The target is cyclopentanol dehydrogenase from Rhodobacterales.

Target sequence: MSARTRRGTMKEGEMKLAGKVVLVTGGGRGIGAAIVRRFAAEGATVAIADIDTRPAEALAADLAGSATGAVFAVSLDVTRSDNWERVIADIAAAHGGVDVLINNAGIYENLPLEEVSDDAWDRMMEVNAKGPFLGARAVMPVMRKRGGGAIVNVSSMAGITGSRASHYSSSKGAVRLLTKSVALLGAPLIRCNSVHPGMVETEMAKAAVAAPGAREQRVAAIPLGRFADPSEIASVVVFLASDEASFITGAEIPVDGGGALA

Starting nanobody, numbered sequentially along the chain: QVQLQESGGGVVGPGGSLRLACAFSGRGFGRYVVAWFRQTPGEERDFVAAINPRGDRTSYGDFVEGRFTITRDNAKNTVNLQMNFLKPEDTADYYCAALRPRGLYDDEEYWGQGTQVTVSS

This is the structural model for those sequences.
Amino acid sequence: MSARTRRGTMKEGEMKLAGKVVLVTGGGRGIGAAIVRRFAAEGATVAIADIDTRPAEALAADLAGSATGAVFAVSLDVTRSDNWERVIADIAAAHGGVDVLINNAGIYENLPLEEVSDDAWDRMMEVNAKGPFLGARAVMPVMRKRGGGAIVNVSSMAGITGSRASHYSSSKGAVRLLTKSVALLGAPLIRCNSVHPGMVETEMAKAAVAAPGAREQRVAAIPLGRFADPSEIASVVVFLASDEASFITGAEIPVDGGGALA
Amino acid sequence: QVQLQESGGGVVGPGGSLRLACAFSGRGFGRYVVAWFRQTPGEERDFVAAINPRGDRTSYGDFVEGRFTITRDNAKNTVNLQMNFLKPEDTADYYCAALRPRGLYDDEEYWGQGTQVTVSS
């Protein structure tokens, strides 16, 4: 009967990540930028890691007026273990640790199997698969020392269903199983889950479906009848990183509008 | 092996009707989105219509203006395009295409060879 909102507490209750320190790789654009915006809106301190810091710096400046935690750019090549060690140590020294790691950095390339060079294969695996491994390895000791943590790996539906982009789908499939290993090894203190986006409204997606009718044909295949907004991926990532997901680990979560079921 | 075969093209006067059919051979027809495209020589392909695997969602190009209807019969592995009130500008080669949806930008498309529609006065 008297279920009333308390004055001011609804906004505080909406800050699910207040006091948490979050590292997001590939956070300067696309899905990564949406993830950063959502963690900042939930009260987190957010390190925006990218190999090119310019978009990350612009995003940090944009959020500075509204964020309650610090939001800042860091330079990180996810393929280099010395970069991970430096970035984790610097964040821990400045902010007390790392509570959440979002492995979102990735590359995409679609080539016929016979045209994928050894170098193209190696590069795809280094960024998309080795990167998340190096991140988990670097961050887990810091998370344990702090009493726990959460890791969310951004894979793809291509990592579940496969795709014509053989090296891409292989790399995203590797992330799917890495997630389960990290979940087992991190328990009980560290949770690790993967999200598997389908079609998402990004600048890359707009280019990929620019041909007449290409968008309509893809949309017809999606039960929810549209591409996802990047914020819809971000919402799942934030949920999995939050204490509301305390009994979820080792899970693979499709965010594809039902596309794989159609 | 997925293969598509269009039929039903021909010559018709303005205001006439034609019914195109797209026959699908291979496994899994009920999992494919099927679409119709058209092309006039020297021009880009135009999207005509699409129908989802279950047949309960359809979409049409703006130029269709309610004149065409796409349907599918999953028991017979066919998709039909009923074209009414045809205009000379509807003259084109009409192609069906099938897409097995996995929610991926690189989903594989299969194309038929096309059927010619000519609307002449």

All structures and effects on binding described here are computed, and none has been measured.

The starting nanobody is our template, the design against which a substitution is judged. The first design makes Gly103Ile in the binder's CDR3. The template has no reliable pose on the target, so we cannot say what the glycine touches. If this substitution were made, binding would probably be compromised. The pose remains uncertain, and no contact explains the loss.

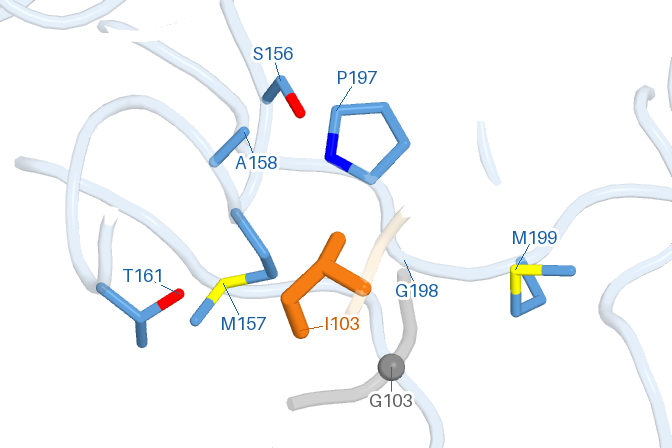
Gly103Ile near target Met157, Ala158 and Thr161, with the old side chain in gray, the new one in orange and target residues in blue. Only one of the repeated predictions is pictured each time, with dashes for its possible hydrogen bonds; some don't hold up in repeat predictions, and the text doesn't count them.

The next design combines Gly103Phe and Tyr105Arg, both CDR3 positions without known partners. Swapped into the template, the pair impairs predicted binding. The binder still cannot be placed with confidence, and the two effects cannot be separated.

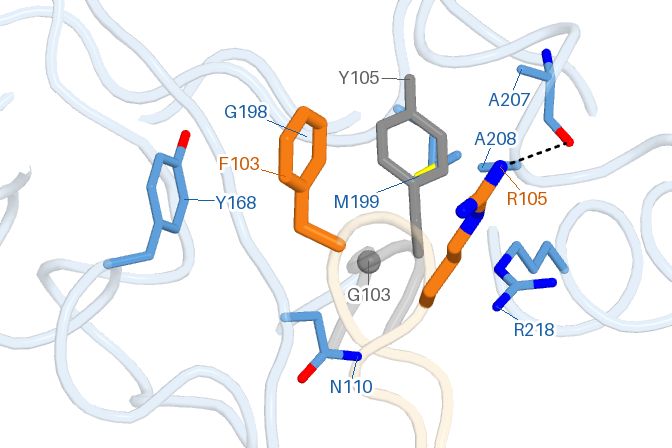
Gly103Phe and Tyr105Arg, with target residues including Tyr168, Met199 and Arg218.

Now the binder is changed by Tyr105Trp and Asp106Arg, again with no established contacts to start from. What follows for binding is a predicted impairment. One substitution enlarges a ring and the other reverses a charge, but without a dependable pose we cannot blame either.

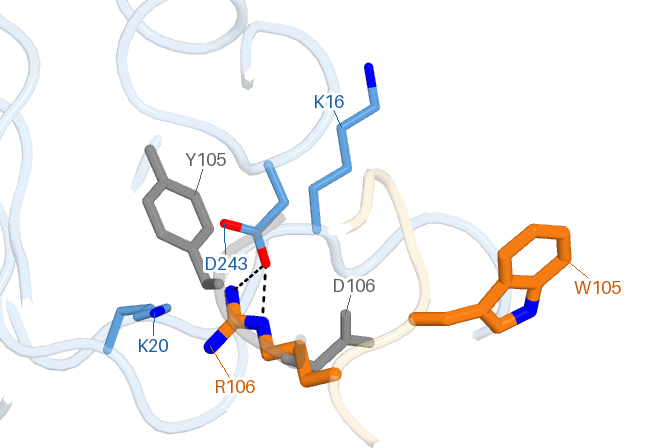
Tyr105Trp and Asp106Arg near target Lys16, Lys20 and Asp243, with the old binder overlaid on the new pose.

Consider Pro53Arg in CDR2 together with Tyr105Ala. Neither original residue has an assigned partner. With both in place, binding would probably suffer. The geometry stays unresolved and offers no reason.

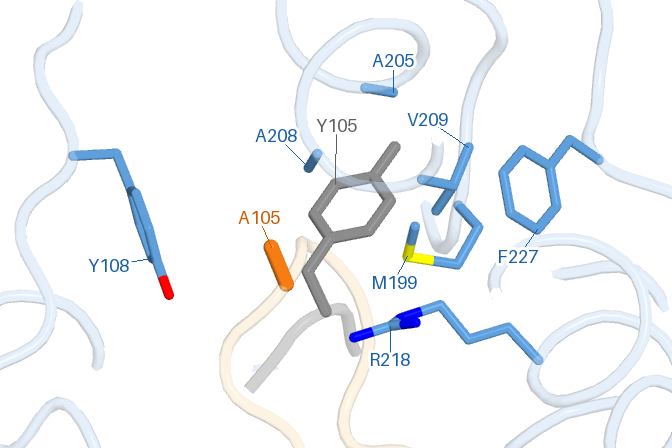
Tyr105Ala, with target residues including Tyr108, Met199 and Phe227.

Glu108Trp replaces a CDR3 acid, whose contacts are unknown, with a large aromatic. In the template, this substitution weakens modelled binding. No credible interface appears to account for it.

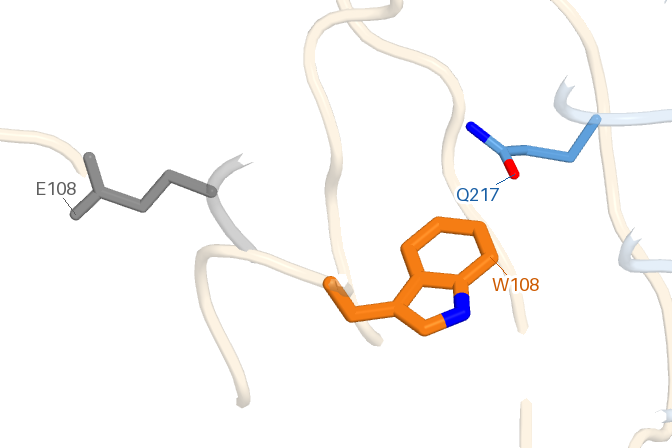
Glu108Trp beside target Gln217, with the old binder overlaid on the new pose.

The binder next receives Leu99Phe and Asp106Gly, at CDR3 sites whose surroundings are likewise undefined. The expected result is poorer binding. The placement is still too uncertain to interpret.

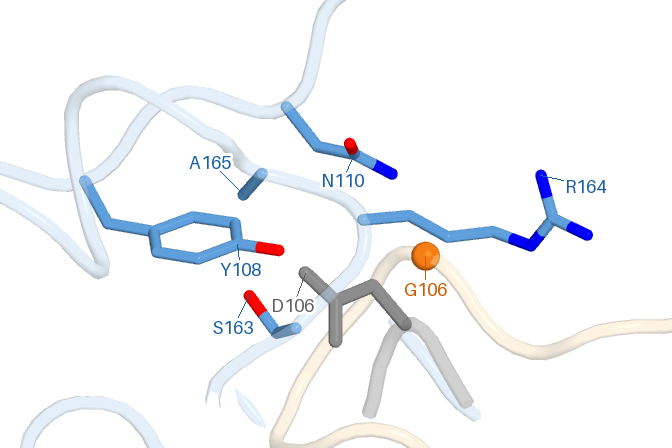
Asp106Gly, with target residues including Asn110, Ser163 and Arg164.

Glu109Asp keeps the charge of another unplaced CDR3 residue while shortening it by one carbon. Were it made, binding would probably decline. Again there are no trustworthy contacts to tell us why.

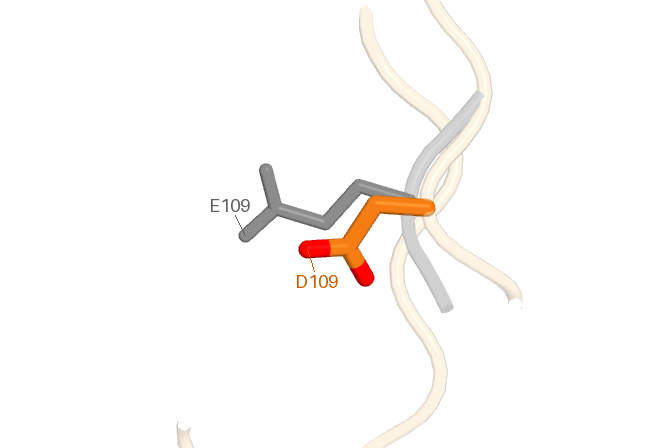
Glu109Asp, with the old binder overlaid on the new pose and no target residue close enough to draw.

Asp106Phe, made alone, exchanges an aspartate with no defined partner for a hydrophobic ring. Introduced into the template, it lowers predicted binding, and the pose stays doubtful. Every design that removes Asp106 has fared worse, though we have no structural explanation at this stage. The starting sequence remains the template.

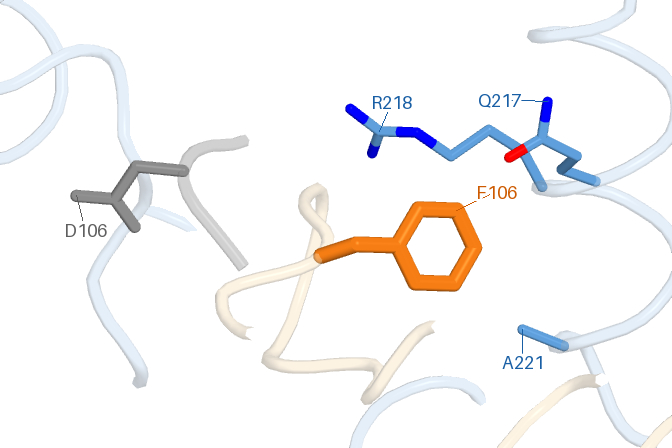
Asp106Phe near target Gln217, Arg218 and Ala221, with the old binder overlaid on the new pose.

The binder is now changed by Ser59Ile in CDR2 and Leu104Asp in CDR3, neither of which has assignable contacts in the template. What follows is a large enhancement of predicted binding, and a confident pose emerges. Ile59 rests against target Glu216, Val219 and Ala220, while Asp104 hydrogen-bonds to target Ser156.

A reasonable inference is that isoleucine supplies a nonpolar surface for this helical patch, while aspartate satisfies a hydroxyl group that leucine cannot. Since the substitutions arrive together, neither earns the credit alone. This design becomes the template.

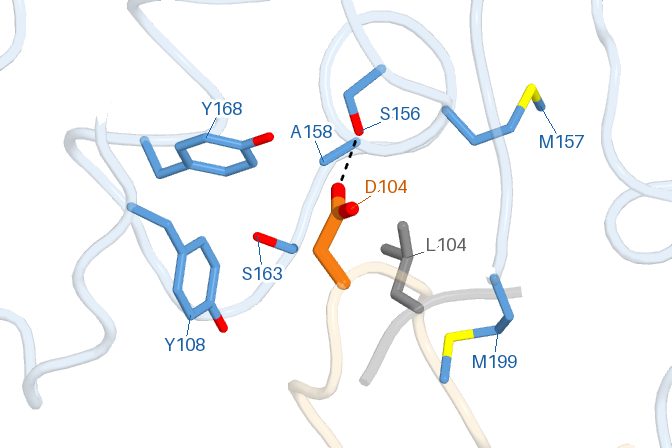
Leu104Asp, with target residues including Ser156, Ser163 and Tyr168.

Take Tyr105Trp on its own. In the template, the binder's Tyr105 lies against target Met199, Met204, Ala205 and Ala208. If it were replaced in this way, binding would probably improve. Tryptophan keeps those partners and also reaches target Tyr108, Val209, Arg218 and Phe227. Elsewhere, binder Glu109 gains a hydrogen bond to target Gln217.

The larger indole ring likely fills this mostly hydrophobic pocket more completely. Recall that the same substitution fared worse alongside Asp106Arg in the starting sequence, so a result can depend on its background. Trp105 is carried forward.

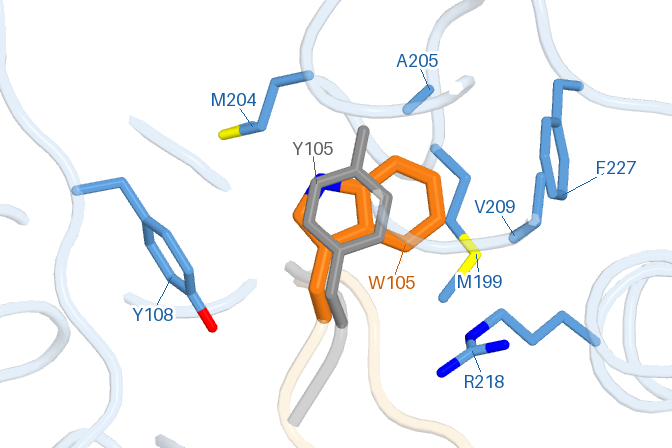
Tyr105Trp among target residues including Tyr108, Met199, Met204 and Phe227.

Leu99Tyr alters a binder residue that packs against target Gln217 and Arg218. Swapped into the template, it impairs predicted binding. Tyrosine touches the same residues, and the bond from binder Glu109 to target Gln217 disappears. However, binder Arg57 gains a hydrogen bond to the backbone of target Ile222, and Asp104 bonds to target Ser156 and Tyr168.

These contacts do not clearly explain the loss, although the ring may be too bulky for the site. Leu99 stays.

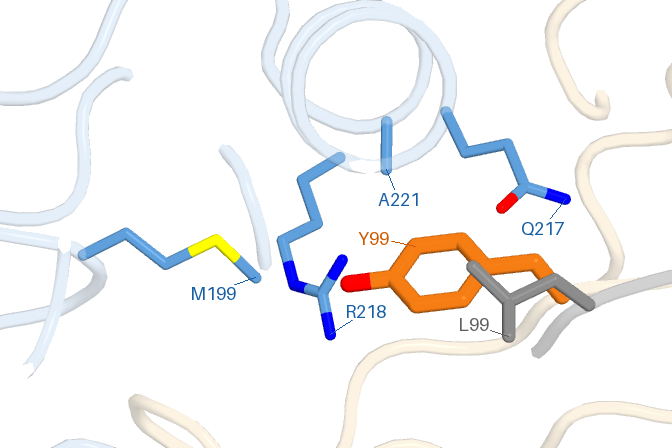
Leu99Tyr, with target Met199, Gln217, Arg218 and Ala221.

The binder is changed by Pro101Ile, at a CDR3 proline that touches target Ala221. The predicted consequence is stronger binding. Isoleucine keeps that contact and extends to target Met199 and Arg218. The backbone of binder Gly103 now hydrogen-bonds to target Thr161, and Asp104 bonds to target Ser156 and Tyr168, while Trp105 loses touch with Arg218.

The branched side chain probably covers more nonpolar surface, and removing proline's backbone constraint may help the loop settle. Ile101 joins the template.

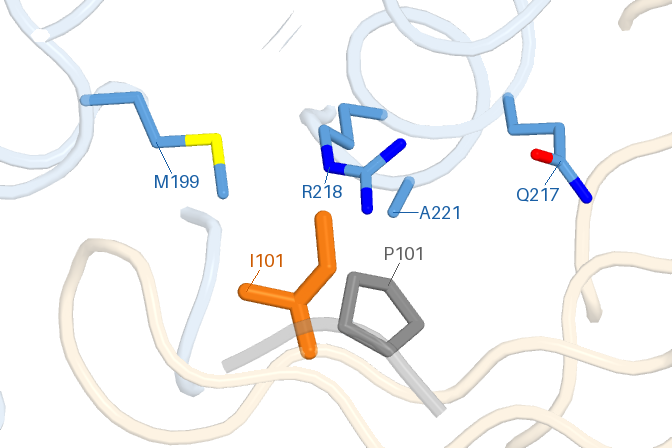
Pro101Ile, with target Met199, Gln217, Arg218 and Ala221.

Next we pair Val33Ile in CDR1 with Gly103Ser. The valine sits against target Gln217, Ala220 and Ala221, and the glycine makes its backbone bond to Thr161. If both substitutions were made, binding would probably be severely compromised.

Ile33 retains only Ala221, and Ser103 touches target Ala158 but loses the Thr161 bond. Binder Ile101 comes away from Met199 and Ala221, and binder Arg102 from target Ser163. There are gains too, with Trp105 touching Val209 and Arg218, and Arg57 bonding to the backbone of target Pro223. The added bulk may shift the loops out of a close fit, but we cannot tell which substitution is responsible. Neither is kept.

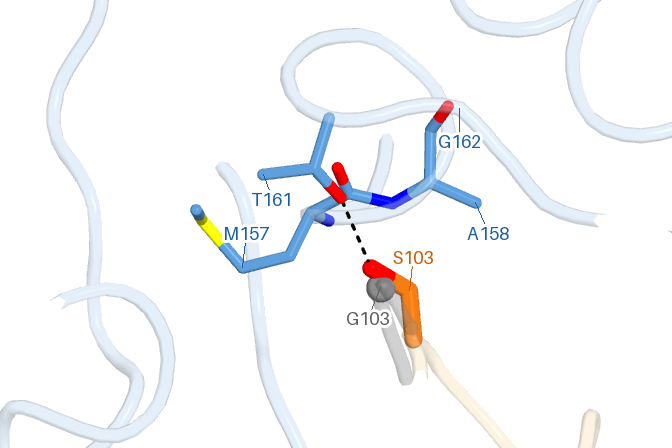
Gly103Ser, with target Met157, Ala158, Thr161 and Gly162.

Another design combines Leu99Val and Gly103Asn, starting from leucine's contacts with Gln217 and Arg218 and glycine's bond to Thr161. Placed in the template, the pair leaves predicted binding about the same. Val99 reaches only Gln217, while Asn103 hydrogen-bonds to Thr161 and packs against target Met157 and Ala158.

Binder Asp104 trades its Ser156 bond for one to Ser163, Ile101 exchanges Met199 for Gln217, and Val33 loses Ala220. The gains and losses plausibly cancel. Position 103 can evidently hold a side chain in this combination, but the template is unchanged.

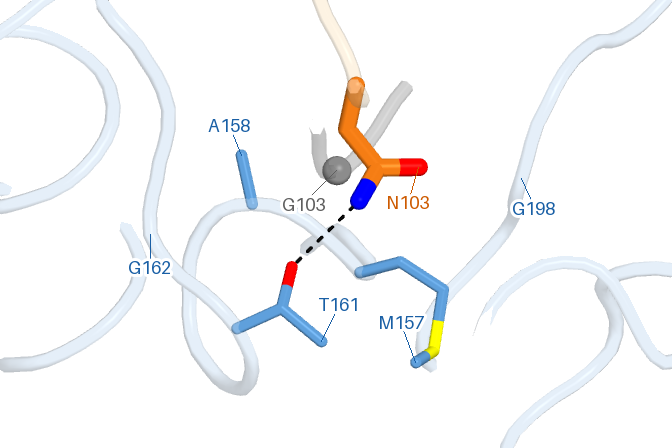
Gly103Asn, with target residues including Met157, Ala158 and Thr161.

The binder is changed by Asp107Ser. This CDR3 aspartate forms a salt bridge with target Arg218 and hydrogen-bonds through its backbone to target Arg164. What follows for binding is a predicted enhancement. Serine preserves the backbone bond and replaces the salt bridge with a hydrogen bond to Arg218. Binder Ile101 loses its contact with Arg218, and Glu109 its bond to Gln217.

The contacts alone do not explain the gain. Perhaps a small neutral hydroxyl engages the arginine at a lower cost in shed water than a carboxylate does. The substitution is kept.

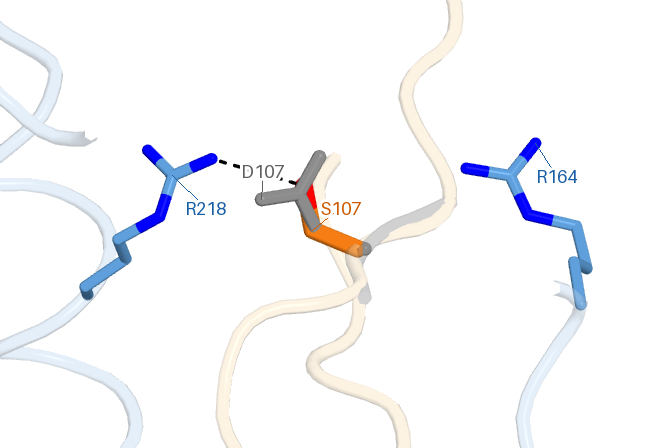
Asp107Ser, with target Arg164 and Arg218.

This design is the best overall. It carries Ser59Ile, Pro101Ile, Leu104Asp, Tyr105Trp and Asp107Ser, has a confident modelled interface, and is predicted to bind far better than the starting nanobody.

Final sequence: QVQLQESGGGVVGPGGSLRLACAFSGRGFGRYVVAWFRQTPGEERDFVAAINPRGDRTIYGDFVEGRFTITRDNAKNTVNLQMNFLKPEDTADYYCAALRIRGDWDSEEYWGQGTQVTVSS

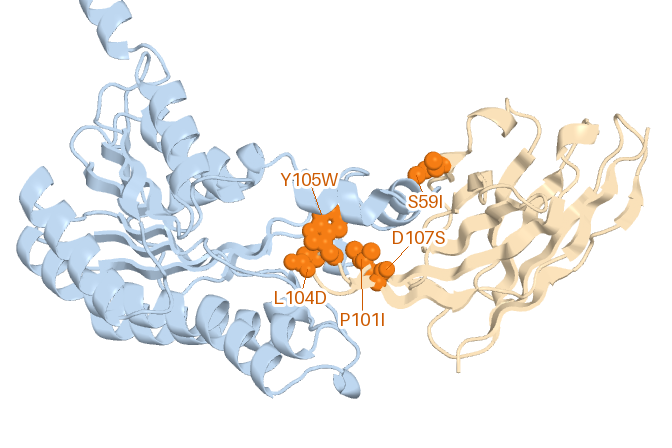
The final complex, with the target in pale blue, the binder in pale orange and side chains that differ from the start as orange spheres.

What does this target want from a binder? The predictions favor a CDR3 that combines hydrophobic packing with well-placed polar groups. Position 105 is best served by tryptophan, against target Met199, Met204, Ala205, Ala208 and Phe227, and position 101 by isoleucine, against Met199, Ala221 and Gly259. On the polar side, they favor aspartate at 104 for target Ser156 and Tyr168, and serine at 107 for Arg218. Binder Asp106 is worth retaining, since in the final model it forms a salt bridge with target Arg164 and a hydrogen bond with Asn110.

The target's helical face around Glu216 to Ala221 is met by compact nonpolar residues at binder positions 33, 35, 59 and 99, with support from framework Phe37 and Phe47. Ile59 and Asp104 are best kept together, as they were only tested as a pair. The predictions discourage an aromatic ring at 99 and the combination of Ile33 with Ser103, and no replacement tried improves on Gly103, whose backbone bonds to target Thr161.